# Shaping a minibinder interface against CbiX

The target was the cobalamin biosynthesis protein CbiX from Bacillota, represented by a sequence that may cover only one domain.

Target sequence: MKKGLMILAHGSKVDETDQIMTKYLEAVSASVNYDQVEKAYLQMMLPSVEMAFLKFHEMNVRDLTILPFFIFNGNHIRMDIPAKLEEMTQLYPEVKIRLLENIGFDQKMADLIIERVAI

The site combined loops bearing charged, polar and hydrophobic side chains with a helical surface where leucines and methionines lay among glutamates. A minibinder of 69 residues engaged it through two helices.

Starting binder sequence: PLSPAEKRRLTRRATRAYVRAVQAARKAQKEAYEAADDDDGDEIDEFFSRLFRLLPRIFLRILRFIRNN

Modelled complex:
Amino acid sequence: MKKGLMILAHGSKVDETDQIMTKYLEAVSASVNYDQVEKAYLQMMLPSVEMAFLKFHEMNVRDLTILPFFIFNGNHIRMDIPAKLEEMTQLYPEVKIRLLENIGFDQKMADLIIERVAI
Amino acid sequence: PLSPAEKRRLTRRATRAYVRAVQAARKAQKEAYEAADDDDGDEIDEFFSRLFRLLPRIFLRILRFIRNN
Repeated sequence: MKKGLMILAHGSKVDETDQIMTKYLEAVSASVNYDQVEKAYLQMMLPSVEMAFLKFHEMNVRDLTILPFFIFNGNHIRMDIPAKLEEMTQLYPEVKIRLLENIGFDQKMADLIIERVAI
Repeated sequence: PLSPAEKRRLTRRATRAYVRAVQAARKAQKEAYEAADDDDGDEIDEFFSRLFRLLPRIFLRILRFIRNN
């Protein structure tokens, strides 16, 4: 059974968002044990969640792990992501979804801040 | 009833059309902000928020039609 990983961002009108996401996707893809890794955006940017699901389904991914690439919980995490995933489940009922918690607090993120602000 | 080959062909066409629509919406949004005063930002945000919610709904409706036929 093929395993997929979706790194999920909100999207923005600023093209740099996608450039940064691409760098993270490349780094993550090199070091994880998944058959397919995709970025996806809730709004504005491509690939959208819909396009990413279509691609996973066409590649016969049936176990899909989704990481919301957010530090903070906002309305889009609490409301929009579950609603979107319900739509995807209705279209692709054969895909089993494991939705992870967002990034939140992580000591590695705090360590990065400490490093960046060092005098 | 659609054959598997017809389903794949129609899916590719729908995906291309959707991609073009999203790219056009992003370009239009950028142009709207470049032309706007700071006070116009909320109106631009509201219009494009509705558009970016609509486009994937249309895409999903087409994908569902292809899958079910």

Initially, binder helix 1 ran from target L54 and M51, past L46, to the loop residues M44 and K13. Helix 2 met target M44, E50 and the stretch from E87 to E94. All structures and outcomes described here were computed, and none was measured.

## 1. Candidate V22I+R67Q

V22I+R67Q underperformed the starting design in silico. On helix 1, isoleucine at position 22 rested against target L46, as valine had. On helix 2, glutamine at position 67 preserved the hydrogen bond to the backbone of target L91 and packed against that residue, but it lacked the charge for arginine's salt bridge with E94. The missing ion pair was a possible cost, although it could not be separated from the added bulk at position 22.

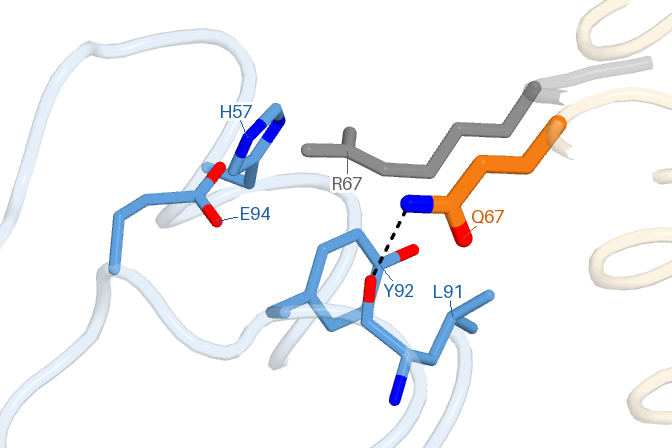
R67Q is shown near target H57, L91, Y92 and E94, with the old side chain in gray, the new one in orange and target residues in blue. Only one of the repeated predictions is pictured each time, with dashes for its possible hydrogen bonds; the text goes by what most predictions agree on, which may be fewer bonds.

## 2. Candidate F59V+L60F+R67E

The calculation placed F59V+L60F+R67E about level with the starting design, which was retained. Valine at position 59 lost the contact with target E50, and glutamate at position 67 kept neither the hydrogen bond to L91 nor the salt bridge with E94. Binder L60 had lain against target E50, E87 and M88, whereas phenylalanine met E87, Q90 and L91. The binder also adopted a different pose, which may have offset the losses.

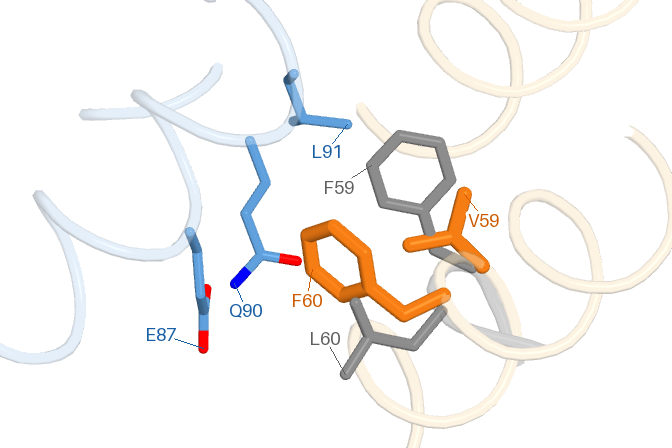
L60F and F59V are shown with target E87, Q90 and L91, with the old binder superimposed on the new pose.

## 3. Candidate R26E+R67F

R26E+R67F was strongly disfavored relative to the starting design, and the binder could not be placed with confidence. R26, on helix 1, had formed hydrogen bonds to the backbone of target S12 and M44 and a salt bridge with D15. Glutamate cannot donate such bonds and would be expected to repel D15. Phenylalanine at position 67 likewise removed the polar group that had engaged target L91 and E94, so both ends of the interface probably suffered.

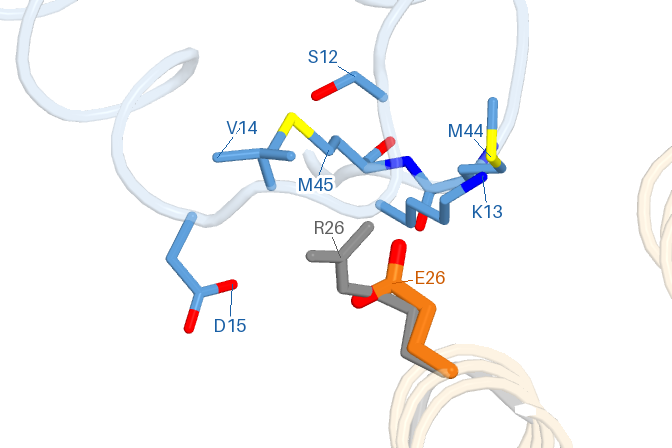
R26E is overlaid on the earlier design's pose beside target S12, K13, D15, M44 and M45.

## 4. Candidate V22A+P56F+R64T

V22A+P56F+R64T underperformed the starting design by a wide margin in silico and yielded no reliable binding arrangement. Binder V22 had covered target L46 and R64 had lain against L91, so shorter side chains may have left both leucines more exposed. P56, on helix 2, had only grazed target E50 and K84, charged neighbors that might accommodate an aromatic ring poorly.

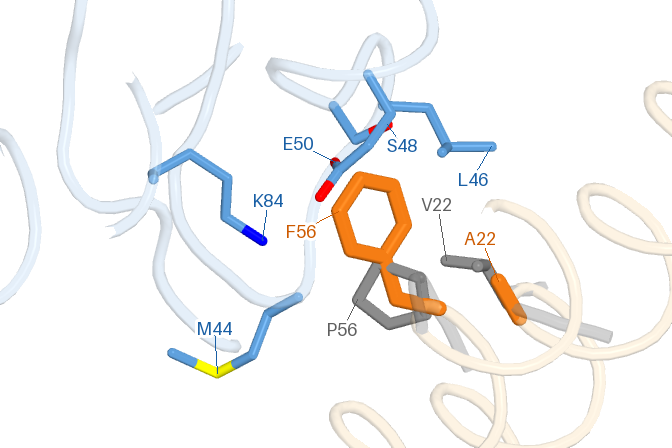
P56F and V22A are placed on the earlier design's pose with target M44, L46, S48, E50 and K84.

## 5. Candidate R53N+L60V

R53N+L60V greatly outperformed the starting design in silico and became the best design so far. Arginine at position 53 of helix 2 had made no persistent contact, whereas asparagine formed a hydrogen bond to target Q43. Amides suit one another because each can both donate and accept hydrogen bonds. Valine at position 60 retained leucine's contacts with target E50, E87 and M88 using a smaller side chain. Either the new bond or the more compact fit could have supplied the gain, and both mutations were carried forward.

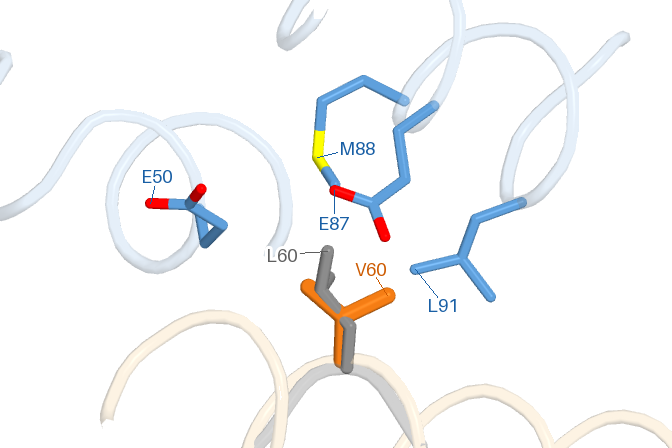
L60V is shown among target E50, E87, M88 and L91.

## 6. Candidate Y18Q+F59K

The calculation strongly disfavored Y18Q+F59K against the best design so far and left the binder's position uncertain. Y18, on helix 1, had hydrogen-bonded to target S48 while packing against S48 and M51. F59, on helix 2, had covered target E50 and M51. Replacing both rings with flexible polar chains probably removed the hydrophobic cover that the helices together gave M51.

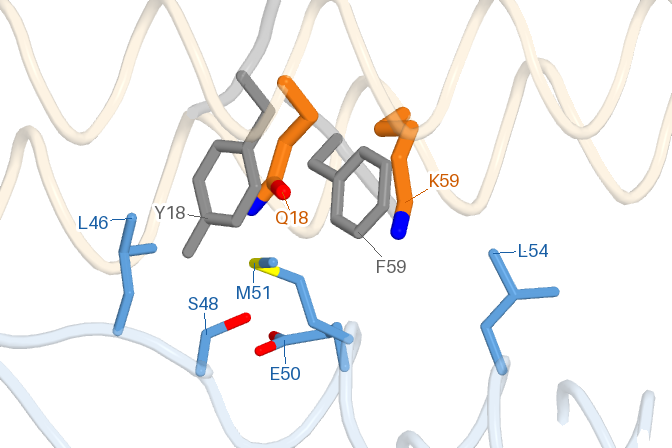
Y18Q and F59K appear with target L46, S48, E50, M51 and L54.

## 7. Candidate R26K+Q29K

R26K+Q29K greatly underperformed the best design so far in silico. Binder R26 had bonded to the backbone of target S12, K13 and M44 and paired with D15, but lysine merely brushed M44. Positive charge alone thus appeared unable to reproduce the contacts of arginine's planar guanidinium group, which donates hydrogen bonds in several directions. At position 29, a glutamine resting against target K13 gave way to a like charge close to that lysine, probably adding repulsion.

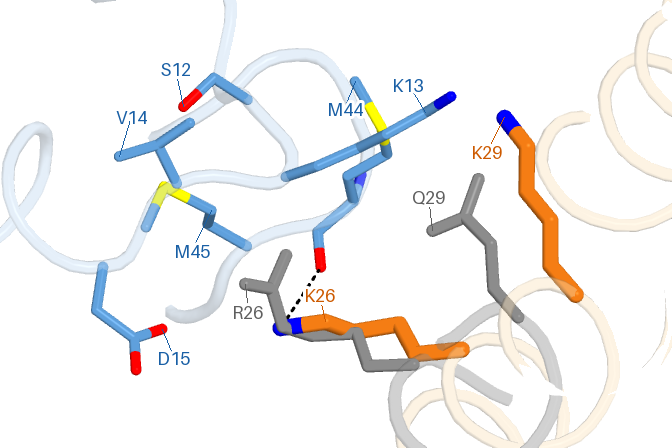
R26K and Q29K are shown beside target S12, K13, D15, M44 and M45.

## 8. Candidate Y18H+R26V+F59L

Compared with the best design so far, Y18H+R26V+F59L was heavily disfavored by the calculation. Histidine at position 18 maintained the hydrogen bond to target S48 and the contact with M51. Valine at position 26 touched target M44 but offered none of arginine's polar interactions, and leucine at position 59 scarcely reached E50 and M51. These losses seemed the likelier causes, and new packing between binder T15 and target M51 did not compensate.

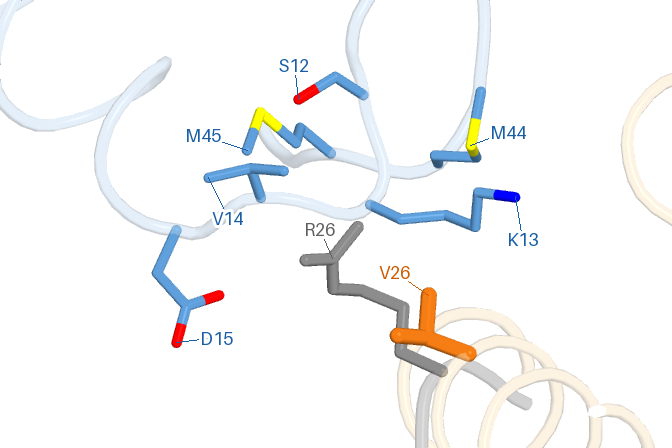
R26V is drawn with target S12, K13, D15, M44 and M45.

## 9. Candidate Q29D+Y33S+F52Y

Q29D+Y33S+F52Y outperformed the best design so far in silico, and all three mutations were kept. Aspartate at position 29 of helix 1 stayed against target K13 and added a salt bridge to it. Serine at position 33 gave up tyrosine's packing and hydrogen bond with the same lysine, while tyrosine at position 52 of helix 2 preserved the aromatic contact with target M44. Charge complementarity with K13 was the most plausible benefit, although Q29D was never tested alone.

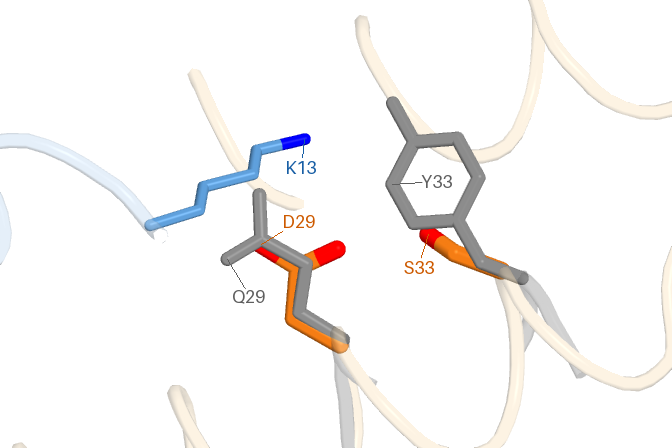
Q29D and Y33S are shown next to target K13.

## 10. Candidate T15M+R64H

T15M+R64H performed about as well in silico as the best design so far and was not adopted. On helix 1, T15 had only skimmed target M51 and L54, and methionine settled against M51. Histidine at position 64 kept the contact with target L91 and extended it to Q90, while binder R12 gained a salt bridge with target E58. The contacts did not explain why these additions brought no advantage.

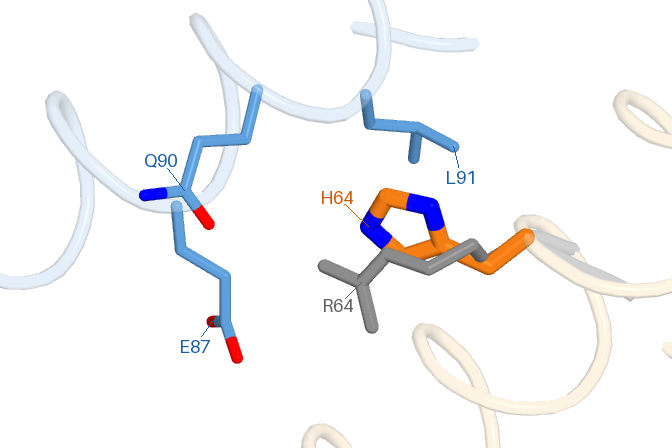
R64H appears beside target E87, Q90 and L91.

## 11. Candidate R26W+F59I+V60S

R26W+F59I+V60S fell far below the best design so far in the calculation, which gave no dependable placement. Tryptophan, bulky and uncharged, was unlikely to reproduce the bonds from binder R26 to target D15 and the nearby loop backbone. On helix 2, isoleucine removed the ring that had covered target E50 and M51, and serine reduced the nonpolar surface facing E50 and E87. Any of these changes could have contributed.

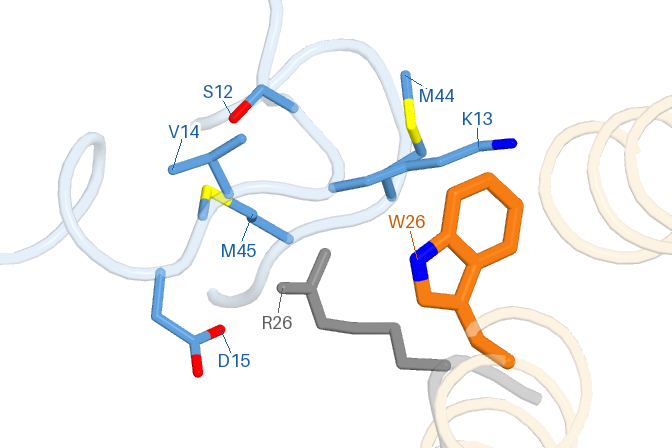
R26W is superimposed on the earlier design's pose near target S12, K13, D15, M44 and M45.

## 12. Candidate V60W+R64V

The calculation strongly disfavored V60W+R64V relative to the best design so far. Valine at position 60 had met target E50 and E87, whereas tryptophan spread across E50, M88, L91 and Y92. Position 64 still touched target L91, but binder L63 no longer did. Packing was gained between binder Y18 and target L46, and between binder R67 and target Y92. The large indole may have disturbed the seating of helix 2 despite reaching more of the surface.

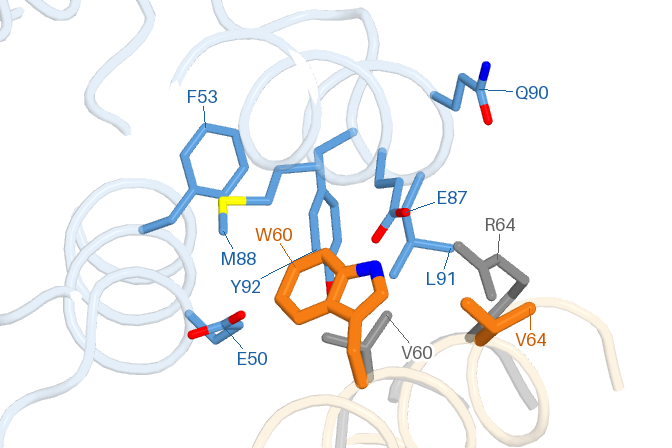
V60W and R64V are shown with target E50, E87, M88, Q90, L91 and Y92.

## 13. Candidate R26E+Y52W+V60W

In silico, R26E+Y52W+V60W severely underperformed the best design so far, and the geometry of the complex remained unresolved. Glutamate at position 26 again put a negative charge where arginine had paired with target D15. The tryptophans added bulk where binder Y52 had met target M44 and where V60 had met E50 and E87. The result agreed with the earlier candidates containing R26E or V60W, and so revealed little about Y52W.

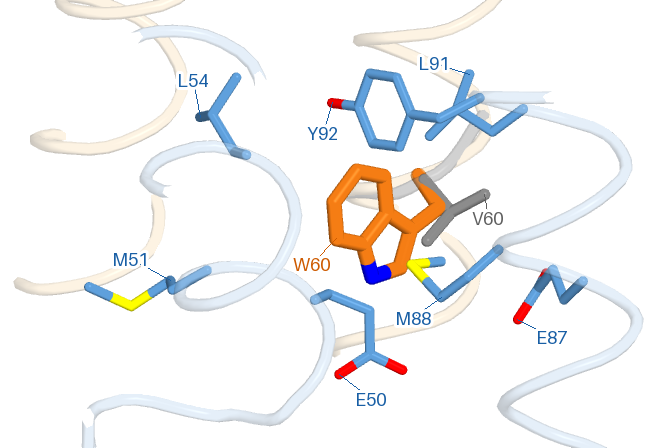
V60W is laid over the earlier design's pose among target E50, M51, L54, E87, M88, L91 and Y92.

## 14. Candidate Q23I+V60Y+R67Y

Q23I+V60Y+R67Y was disfavored by a large computed margin against the best design so far. Isoleucine at position 23 lost glutamine's marginal contact with target L46. Tyrosine at position 60 left target E50, lay against E87 and L91, and hydrogen-bonded to Q90. Tyrosine at position 67 touched L91 without arginine's backbone bond or its salt bridge to E94. Further away, the hydrogen bonds from binder Y18 to target S48 and from binder N53 to target Q43 disappeared, as did the packing of binder P56 against E50. This suggested that the effects had spread across the interface.

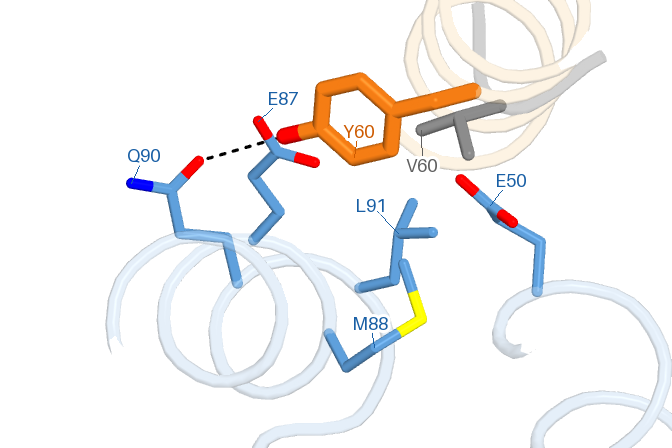
V60Y is drawn beside target E50, E87, M88, Q90 and L91.

## 15. Candidate K30I+P56N

The calculation favored K30I+P56N over the best design so far, and both mutations were carried forward. Lysine at position 30 of helix 1 had lacked a lasting contact, whereas isoleucine packed against target K13. This plausibly replaced a nearby like charge with a surface suited to the aliphatic part of K13. Asparagine at position 56 touched target E50, as proline had, but may have relaxed helix 2 by restoring a backbone hydrogen-bond donor. Elsewhere, binder R26 gained packing against target M44, S33 a hydrogen bond to K13, and S49 a bond from its backbone to Q43. The contributions of the two mutations were not separated.

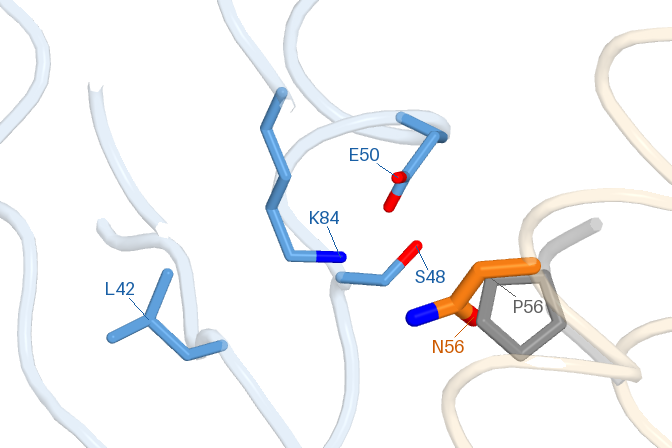
P56N is shown with target L42, S48, E50 and K84.

## 16. Candidate Q23E+S33N+L63A

Q23E+S33N+L63A greatly underperformed the best design so far in silico. Position 23 remained at the fringe of target L46, now with a negative charge. Asparagine at position 33 lost serine's hydrogen bond to target K13, and alanine at position 63 hardly reached L91, against which leucine had packed. The loss of hydrophobic cover, together with weaker engagement of K13, offered a reasonable explanation.

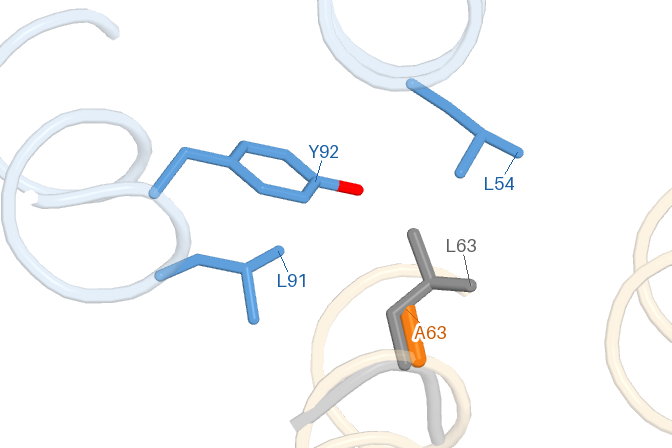
L63A appears near target L54, L91 and Y92.

## 17. Candidate T15V+R57Y

T15V+R57Y was neither favored nor disfavored by the calculation, and the best design so far stood. Both positions remained peripheral: valine at position 15 grazed target L54, where threonine had grazed M51 and L54, and tyrosine at position 57 touched E87 as lightly as arginine had. Binder R67 gained a hydrogen bond to target H57 while R26 lost its bond to the M44 backbone, changes that may have balanced each other.

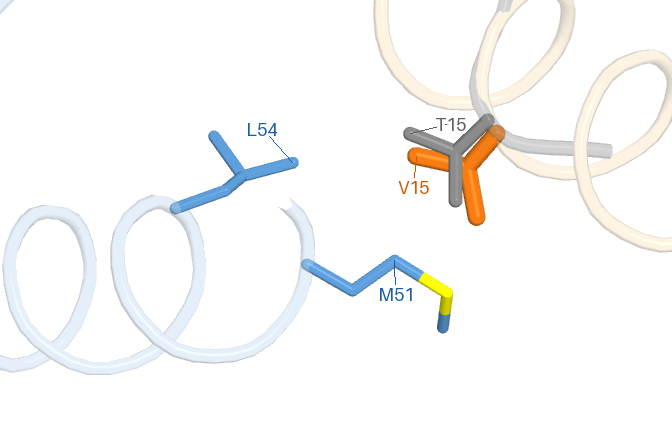
T15V is shown beside target M51 and L54.

## The resulting design and the preferences of CbiX

The best design overall was candidate 15, which carried Q29D+K30I+Y33S+F52Y+R53N+P56N+L60V. It greatly outperformed the starting design in silico, and its interface was predicted with confidence.

Final binder sequence: PLSPAEKRRLTRRATRAYVRAVQAARKADIEASEAADDDDGDEIDEFFSRLYNLLNRIFVRILRFIRNN

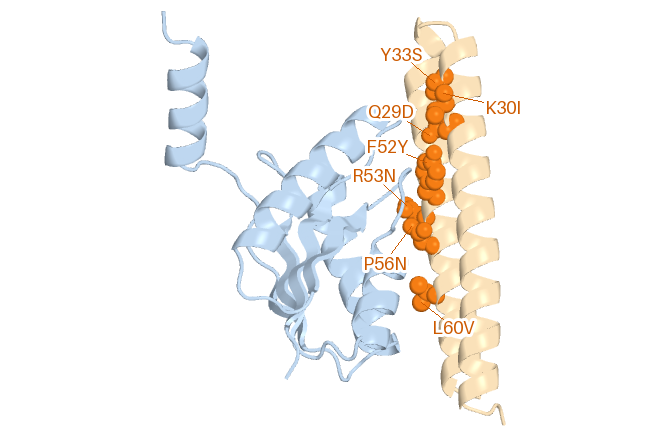
The final complex is shown with the target in pale blue, the binder in pale orange and the side chains that differ from the start as orange spheres.

Because mutations were always combined, the preferences at individual positions remained inferences. On helix 1, the predictions most consistently favored arginine at position 26, where it engaged target D15 and the backbone of S12, K13 and M44. Every candidate that replaced it was strongly disfavored. Around target K13, the favored arrangement comprised acidic side chains at binder positions 29 and 45, an aliphatic one at 30 and a small hydroxyl-bearing one at 33. Binder Y18, V19 and V22 covered target L46 and M51, with the tyrosine also bonding to S48.

On helix 2, the predictions favored an aromatic ring at position 52 against target M44, short polar side chains at 49 and 53 for Q43, and asparagine at 56 beside E50. Binder F59, a compact V60 and L63 supplied the packing against the target's helical surface, and R67 engaged target L91 and E94.

The calculation disfavored candidates that placed positive charge beside target K13, stripped the rings from around M51, shortened binder L63, or exchanged V60 for serine or a large aromatic residue. Phenylalanine at position 60, together with the loss of F59 and R67, was tolerated only in a different pose and brought no predicted gain.